# Substitutions in a nanobody against a YCII-related protein

The target is a YCII-related domain-containing protein, or possibly one domain of it: MTKFIVIYYMPAAVVAQMQSMTPEQMQAGMEPWMKWAEECGDGLVDMGTPLSNGQNVSASGSTPSKREVTGFSILQAEDMAAAQAMLTGHPHFGYGEGCEIEVHESMPMSM

The starting binder is a nanobody (VHH) of 113 residues: QVQLQESGGGLVQPGGSLRLSCAASGTTISTTGLGWYRQAPGKERELVASISFVDFTKYAESVEGRFTISRDNVKNTLYLQMNSLKPEDTAMYYCRDYTYNSWGQGTQVTVSS

Predicted structure:
């Protein structure tokens, strides 16, 4: 089993729409995430959290990030194809045009 | 598993109106964004209108003020009300579910003099 870092991207316009959600809409929106988690089972290492206030940090200082990263999760799967299959029909895609997922294979390091 | 079926297309004179419907099954439209797209002969498929699951809408400039996207979560159906139709609105119209990136088979709208 290999770990995969899942990064969620959401356009700023979609983020703004999500901030207008009522408590009822928030609850309804969580149901597909709970179903996804159940389908992943032990393959879901960390559901993750929403992310905000991203910063680009360099040797010369920090500026607000221009990347539209809004969350993360951590999966474990046999390979990248299996990890990608776990993301089929993911609720993140349904939030709007331009909502995308980037997944990276974690490379084990020798100790 | 996700099935989208468009209806309501047809032949209409310029200035007329049509209402398109997209019946969905295998997905719950209250938790996903949806869109109407169109493709005219020899052209690429283009966005006409979209609606988020929290009812924010977006329209192509060419249809703004004339077309209205809406949905009925009880009937699990997406709509496009098309008013003041022009010959350039002639196209095959498709609905799309963003969660599974599923498309319907399309319904033809023809606006002719």
């Amino acid at each position: 089993m290999t770990k995969f870092i899942v990064i969620y991207y959401m356009p700023a316009a979609v983020v703004a729409q999500m901030q207008s959600m009522t408590p009822e809409q928030m609850q309804a929106g969580m149901e597909p995430w709970m179903k996804w988690a159940e389908e992943c089972g032990d393959g879901l290492v960390d559901m993750g959290t929403p992310l905000s206030n991203g910063q680009n940090v360099s040797a010369s200082g920090s500026t607000p990030s221009k990347r539209e990263v809004t969350g993360f999760s951590i999966l474990q799967a046999e390979d990248m194809a299996a990890a990608q299959a776990m993301l089929t029909g993911h609720p993140h895609f349904g939030y709007g045009e331009g909502c995308e997922i980037e997944v990276h294979e974690s490379m084990p390091m020798s100790m | 598993q996700v099935q989208l079926q468009e209806s309501g297309g047809g032949l209409v004179q310029p200035g007329g109106s049509l209402r398109l419907s997209c019946a969905a099954s295998g997905t719950t439209i209250s938790t996903t964004g949806l869109g109407w797209y169109r493709q005219a002969p020899g052209k690429e498929r283009e966005l006409v209108a979209s609606i988020s699951f929290v009812d924010f809408t977006k329209y192509a400039e060419s249809v703004e003020g004339r077309f209205t996207i809406s949905r009925d979560n009880v009937k699990n159906t997406l709509y496009l009300q098309m008013n003041s139709l022009k010959p350039e609105d002639t196209a095959m119209y498709y609905c799309r579910d963003y969660t599974y990136n599923s498309w319907g088979q399309g319904t033809q709208v023809t606006v002719s003099s």

Residues are numbered sequentially along each chain, not by an antibody scheme. All structures and outcomes here come from computation, and none has been measured in an experiment.

The site combines helices and loops. The binder's CDR2 lies against a helical stretch of the target, with F53 on target M18 and Y95, V54 on target M21 and Q25, and F56 on target Q17 and S20. In CDR1, T31 meets target P32, and G33 forms a backbone hydrogen bond with target G94.

CDR3 faces the target's loops, with Y98 against target G96 and E97, and T99 and Y100 against target G89. Target E97 also forms a salt bridge with binder R96 and a hydrogen bond with the framework residue Y37.

## 1. V54->T and Y98->K

Introducing V54->T and Y98->K gives a large decline in predicted binding. In CDR2, T54 keeps target M21 but loses Q25. In CDR3, K98 gives up the tyrosine's contact with target G96 and forms a salt bridge with E97, while the bridge from binder R96 disappears. One ion pair thus replaces another, although this step cannot divide the cost between the substitutions.

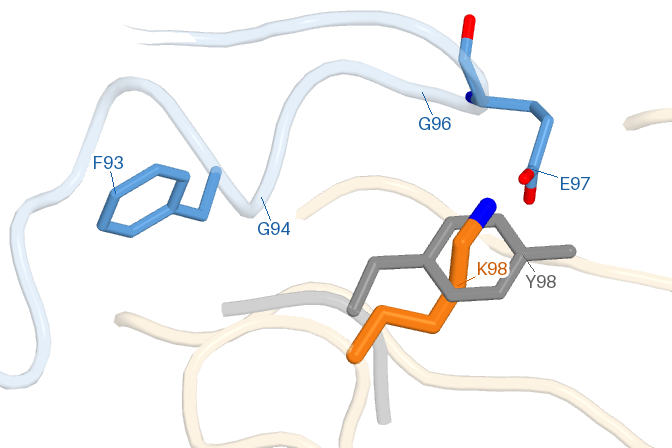
Y98->K near target G94, G96 and E97, with the old side chain gray, the new one orange and the target's residues blue. Each close-up shows one of several predicted models, with close polar atoms joined by dashes; the text counts only contacts that most of the models share.

## 2. G33->L and Y100->T

G33->L with Y100->T makes a much worse binder in the prediction. L33 rests on target G94 and G96 in place of the glycine's backbone hydrogen bond, and T100 leaves target G89. Binder Y37 and R96 both lose their bonds to target E97, suggesting that a side chain at position 33 crowds this region.

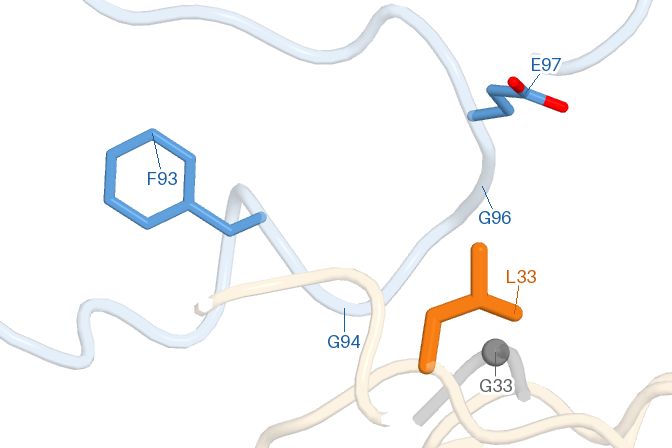
G33->L beside target G94, G96 and E97.

## 3. Y98->K and Y100->L

The binder is modified through Y98->K and Y100->L, and its predicted affinity falls sharply. Both CDR3 tyrosines, which cover target G89, G96 and E97 in the running best, are replaced. The variant cannot be placed reliably on the target, so no new contacts are available to explain the result.

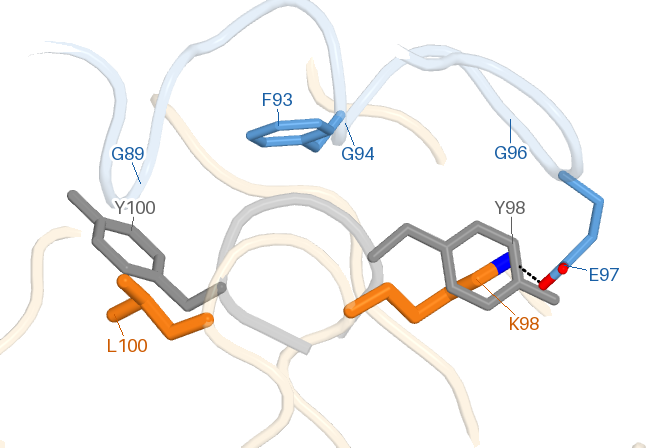
Y98->K and Y100->L, shown with target G89, G96 and E97.

## 4. F56->L

The F56->L variant is expected to associate with the target about as readily as the running best. L56 keeps target Q17 and trades S20 for M18 and M21. Leucine suits these nonpolar methionines, so an aromatic ring appears unnecessary at this CDR2 position. The substitution is not carried forward.

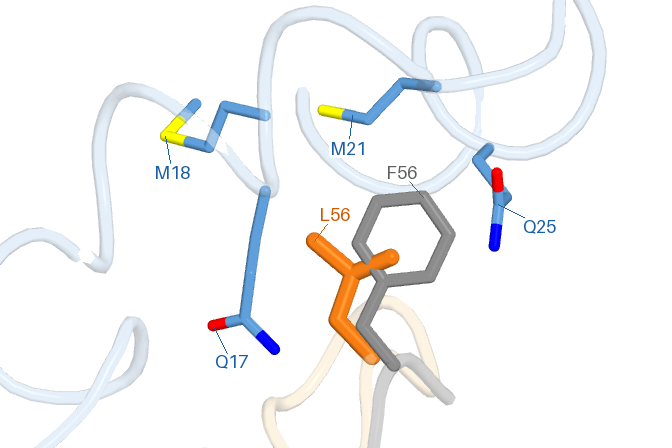
F56->L among target Q17, M18 and M21, with the old binder laid onto the new pose.

## 5. S52->N, F56->K, R96->H and Y98->M

S52->N, F56->K, R96->H and Y98->M together have essentially no predicted effect. N52, like the serine, only grazes the target, and K56 keeps target Q17. H96 loses the salt bridge to target E97, while M98 stays against target G96. The bridge is therefore dispensable in this combination, perhaps because a nonpolar side chain still covers the glycine. The starting design remains the running best.

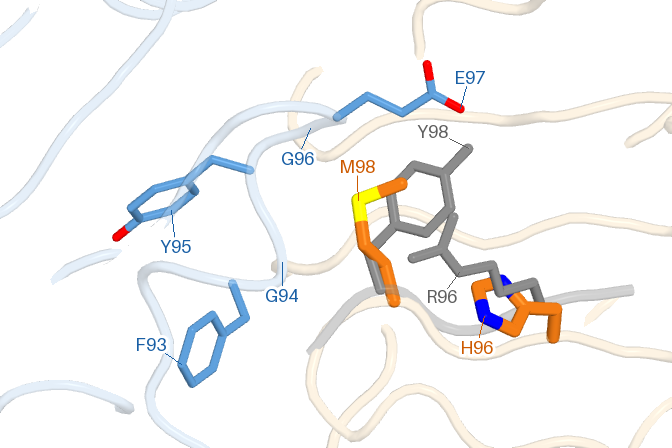
Y98->M and R96->H near target Y95, G96 and E97.

## 6. G33->Y and F53->V

With G33->Y and F53->V comes a steep decline in modelled binding. V53 loses target M18 but touches G94 and Y95 and makes a backbone hydrogen bond to G94. Y33 spreads over target G94, G96 and E97, while binder Y37 and R96 lose their bonds to E97 and binder Y98 leaves G96. As in step 2, bulk at position 33 seems to displace its neighbors.

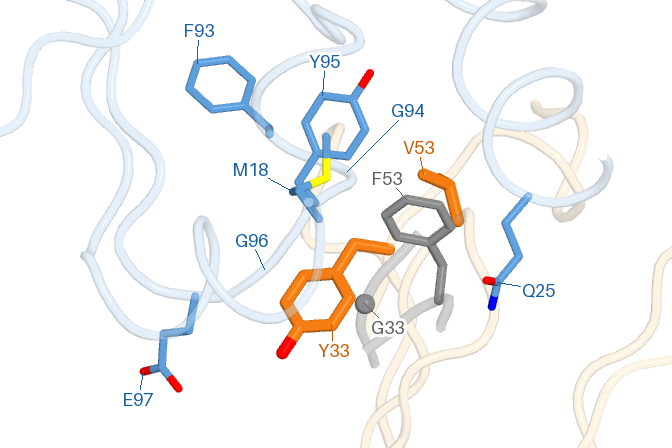
F53->V and G33->Y with target M18, G94, Y95, G96 and E97.

## 7. F53->Y and Y100->N

F53->Y with Y100->N yields no clear change in predicted binding. Y53 leaves target M18 to lie against G29, P32, P91, G94 and Y95, with hydrogen bonds to Y95 and the backbones of P91 and G94. N100 only brushes target G89. A gain at one position may offset a loss at the other, or both may be neutral. Neither is kept.

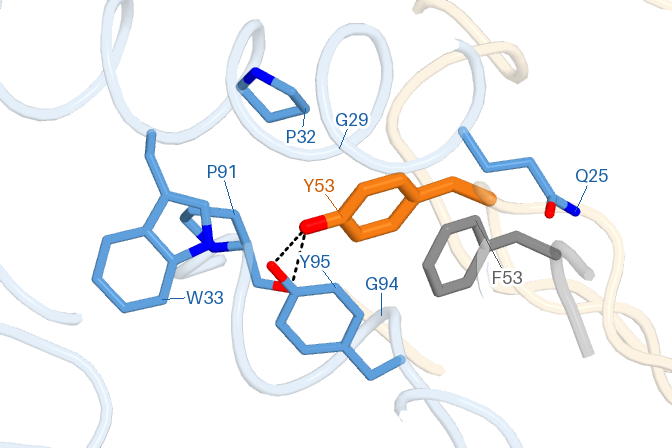
F53->Y among target G29, P32, P91, G94 and Y95.

## 8. Y98->K

When the binder is modified through Y98->K alone, its computed affinity falls steeply. K98 forms a salt bridge with target E97 but leaves G96, and binder G33 loses its hydrogen bond to target G94. The ion pair probably cannot repay the loss of nonpolar cover over G96, which methionine preserves in step 5. This substitution could account for much of the decline in steps 1 and 3.

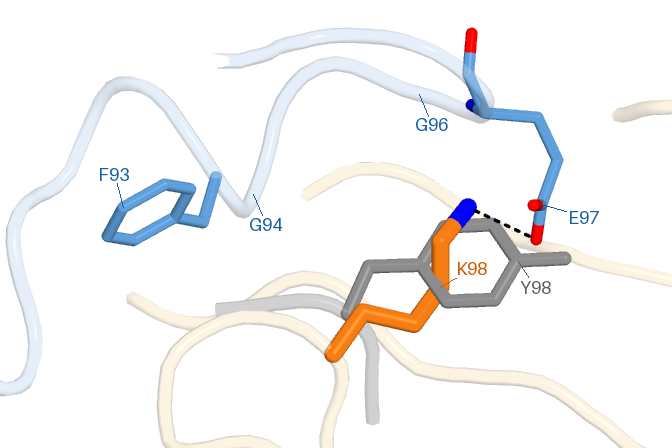
Y98->K beside target F93, G94, G96 and E97.

## 9. G33->H, S52->T, Y98->R and T99->N

The variant with G33->H, S52->T, Y98->R and T99->N is predicted to associate less readily than the running best. The binder settles in a different position, with H33 on target G94 and G96 and T52 on target Y95. R98 leaves target G96 to pair with E97, which loses its bonds to binder Y37 and R96. N99 adds hydrogen bonds to the target backbone at G89, H90 and G94. The changes at 33 and 98 resemble earlier costly ones, but no individual effect is isolated.

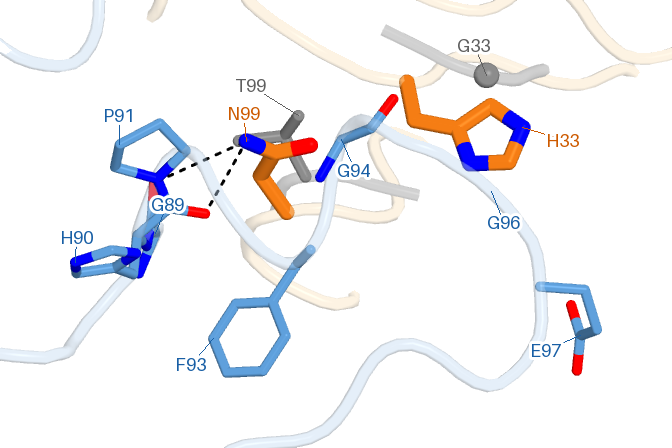
T99->N and G33->H along target G89, H90, G94 and G96.

## 10. G33->Y, F56->W, R96->M and T99->I

G33->Y, F56->W, R96->M and T99->I are together strongly unfavorable in the prediction. They add bulk opposite target G94 and Q17, remove the charge facing E97 and put a purely nonpolar side chain beside G89. No dependable model of the complex emerges, so the cause remains unresolved.

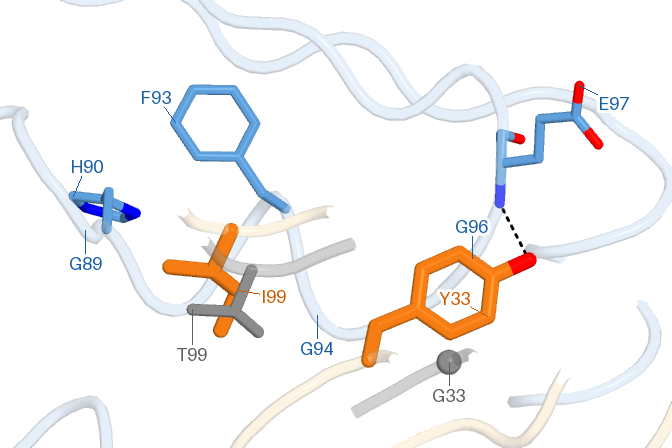
T99->I and G33->Y, shown with target G89, H90, G94 and G96.

## 11. V54->Y, F56->W, T99->I and Y100->N

Introducing V54->Y, F56->W, T99->I and Y100->N brings a large decline in expected binding. Y54 extends to target Q17, M18 and Y95, W56 reaches target A13 and V14, and I99 spreads to target P32, H90, P91 and G94. N100 keeps only a faint contact with target G89. The binder moves, breaking its R96 salt bridge and taking Y98 off target G96. The larger side chains may win their contacts at the expense of the overall fit.

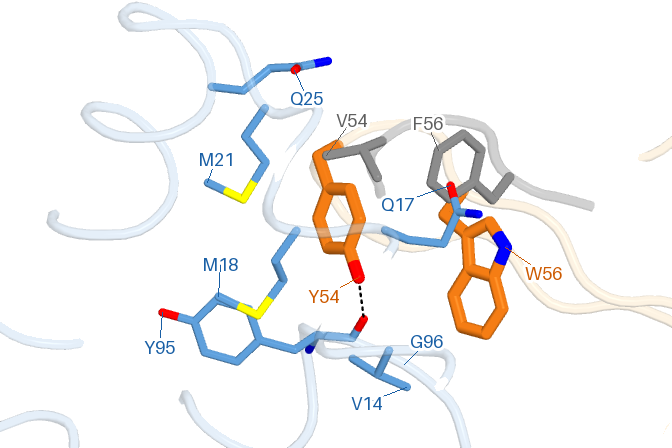
V54->Y and F56->W against target V14, Q17, M18, M21 and Y95.

## 12. K58->R and Y98->L

K58->R with Y98->L produces a better predicted binder. R58 in CDR2 lightly touches target A13 and Q17, where lysine has no lasting contact. L98 leaves target E97 but keeps G96, consistent with a preference for a nonpolar side chain there. Binder F53 gains target P32 and G94, while G33 loses its hydrogen bond. The contacts do not show which substitution matters more, and both enter the new running best.

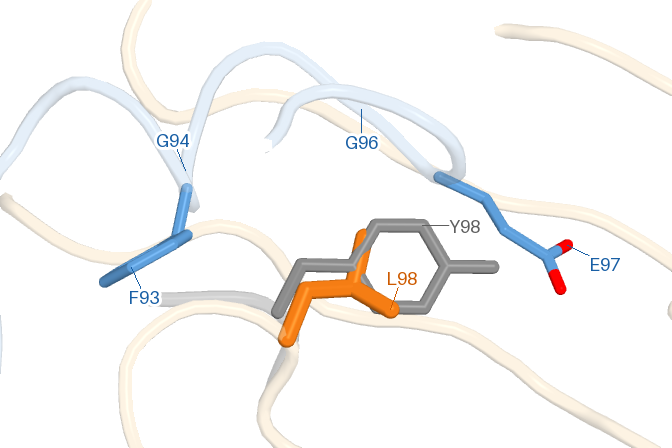
Y98->L next to target G94, G96 and E97.

## 13. F53->T

The binder is modified through F53->T, and its modelled affinity falls. In the running best, F53 lies against target G29, P32, G94 and Y95. T53 retains only G94, with which it forms a backbone hydrogen bond. A short polar side chain apparently cannot replace a ring that spans glycine, proline and tyrosine surfaces, so F53 stays.

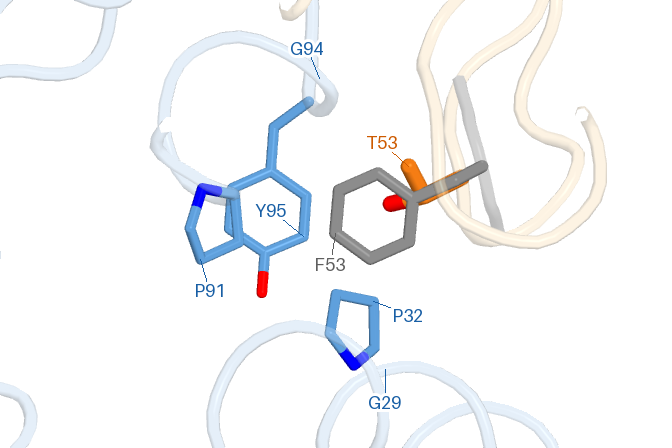
F53->T facing target G29, P32, G94 and Y95.

## 14. G33->D, F53->V, T99->A and Y100->T

The variant with G33->D, F53->V, T99->A and Y100->T is expected to associate far less readily than the running best. It shrinks the side chains facing target P32 and G89 and adds a negative charge at a position that flanks target G94. Its binding geometry is too uncertain to assign contacts or single out a cause.

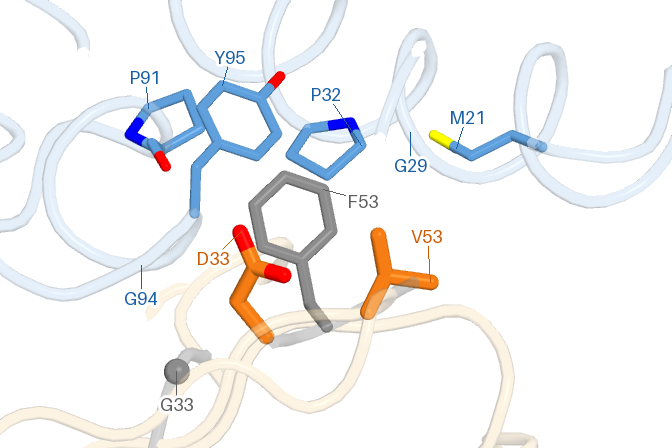
F53->V and G33->D, shown with target G29, P32, G94 and Y95.

## 15. T99->N

T99->N is favorable for predicted binding and joins the running best. Threonine simply rests against target G89, whereas N99 keeps that contact and hydrogen-bonds to the target backbone at G89, H90 and G94. An amide can both donate and accept hydrogen bonds, which likely suits this exposed stretch of backbone. The same bonds appear in step 9, where the other substitutions presumably outweigh them.

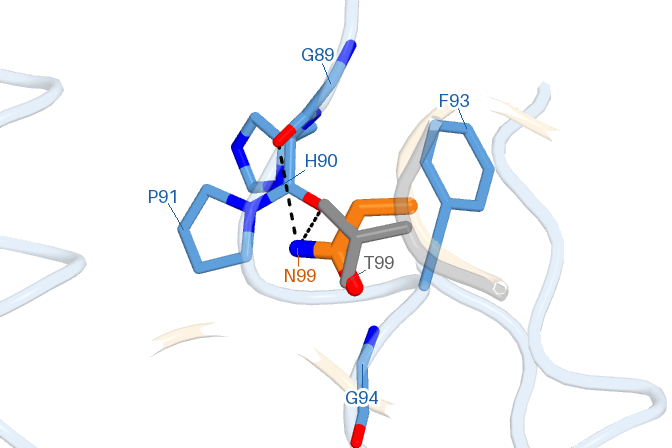
T99->N alongside target G89, H90 and G94.

## 16. F53->V, F56->E, T57->S and Y100->W

Introducing F53->V, F56->E, T57->S and Y100->W leads to a large decline in computed binding. V53 loses target G29 and P32, E56 only skims target Q17 and M21, and S57 lacks the threonine's backbone hydrogen bond to Q17. W100 keeps target T88 and G89, but neighboring N99 loses its bonds to G89 and H90. Both CDR2 and CDR3 give up contacts, so the cost may be shared.

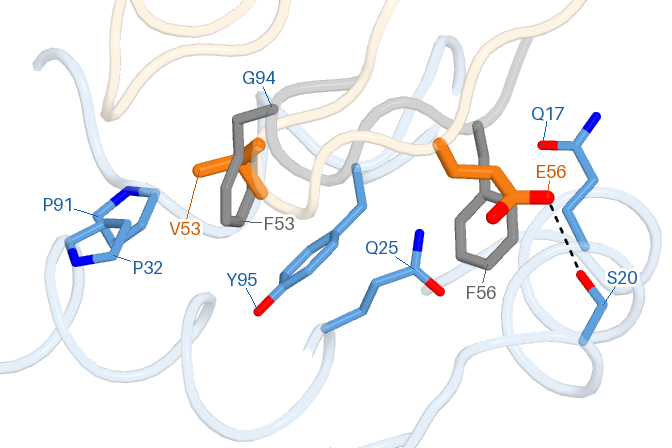
F53->V and F56->E near target Q17, P32, G94 and Y95.

## 17. T31->D, T32->N, V54->I and L98->F

T31->D, T32->N, V54->I and L98->F give a better binder in the prediction. D31 exchanges contact with target P32 for a salt bridge to K35, while N32 stays at the margin of target G94. I54 adds target M18 and Y95 to M21, a plausible match for a slightly larger hydrophobic side chain. F98 covers target G96 and E97, and framework L47 also reaches E97. All are carried forward, although none can be credited separately.

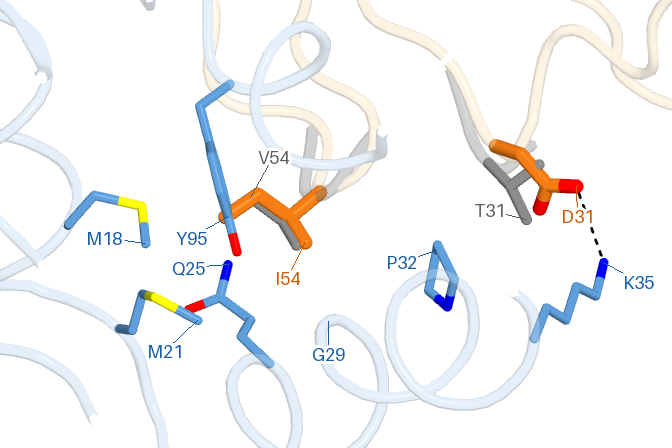
V54->I and T31->D with target M18, M21, P32, K35 and Y95.

## 18. D31->T, G33->D, R58->T and F98->Y

The binder is modified through D31->T, G33->D, R58->T and F98->Y, and its predicted affinity drops sharply. The set removes the acid paired with target K35 and the arginine against target Q17, and returns a hydroxyl to position 98. No trustworthy complex is obtained. G33->D is shared with step 14, which makes it a suspect without establishing its role.

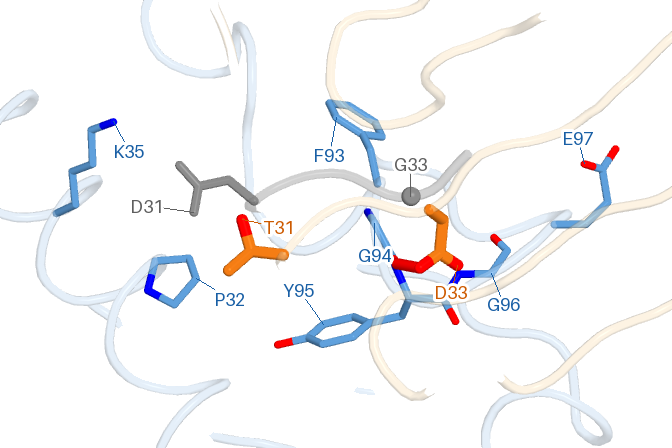
D31->T and G33->D, shown with target P32, K35, G94 and E97.

## The final design

The best design overall is that of step 17, which combines T31->D, T32->N, V54->I, K58->R, Y98->F and T99->N. It is predicted to bind far better than the start, and its interface is modelled with confidence.

Its sequence is: QVQLQESGGGLVQPGGSLRLSCAASGTTISDNGLGWYRQAPGKERELVASISFIDFTRYAESVEGRFTISRDNVKNTLYLQMNSLKPEDTAMYYCRDFNYNSWGQGTQVTVSS

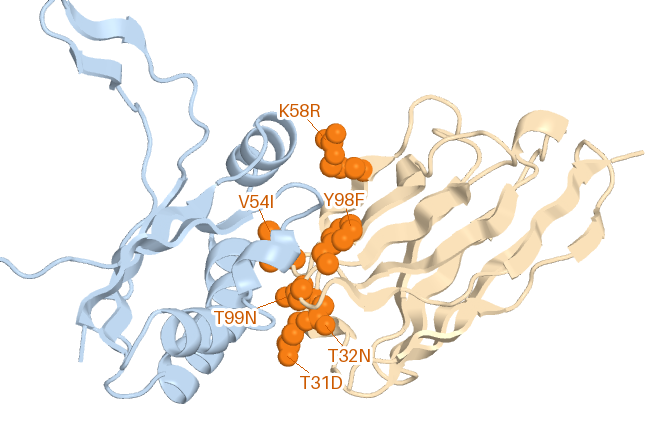
The whole final complex, with the target pale blue, the binder pale orange and the side chains that differ from the start as orange spheres.

## What the target wants from a binder

The predictions favor a binder that covers the target's glycines and methionines with nonpolar side chains and hydrogen-bonds to its exposed backbone. Single substitutions give the firmest support, pointing to an aromatic ring at binder position 53 against target G29, P32, G94 and Y95, and to asparagine at 99 for the backbone of target G89, H90 and G94. Position 98 appears to prefer an uncharged, hydrophobic residue over target G96, such as phenylalanine or leucine.

At position 56, phenylalanine and leucine serve about equally against the helix. Isoleucine at 54 by the target's methionines, aspartate at 31 opposite target K35 and arginine at 58 by target Q17 are favored only as parts of combinations. The best design also retains Y37 and R96 around target E97, T57 at target Q17, and Y100 over target T88 and G89.

The predictions argue against small side chains at 53 and against a positive charge at 98, even though it pairs with target E97. Glycine is the safest choice at 33, since every variant replacing it fares worse, although always alongside other substitutions. Added bulk across several positions also fares poorly, even when it makes new contacts.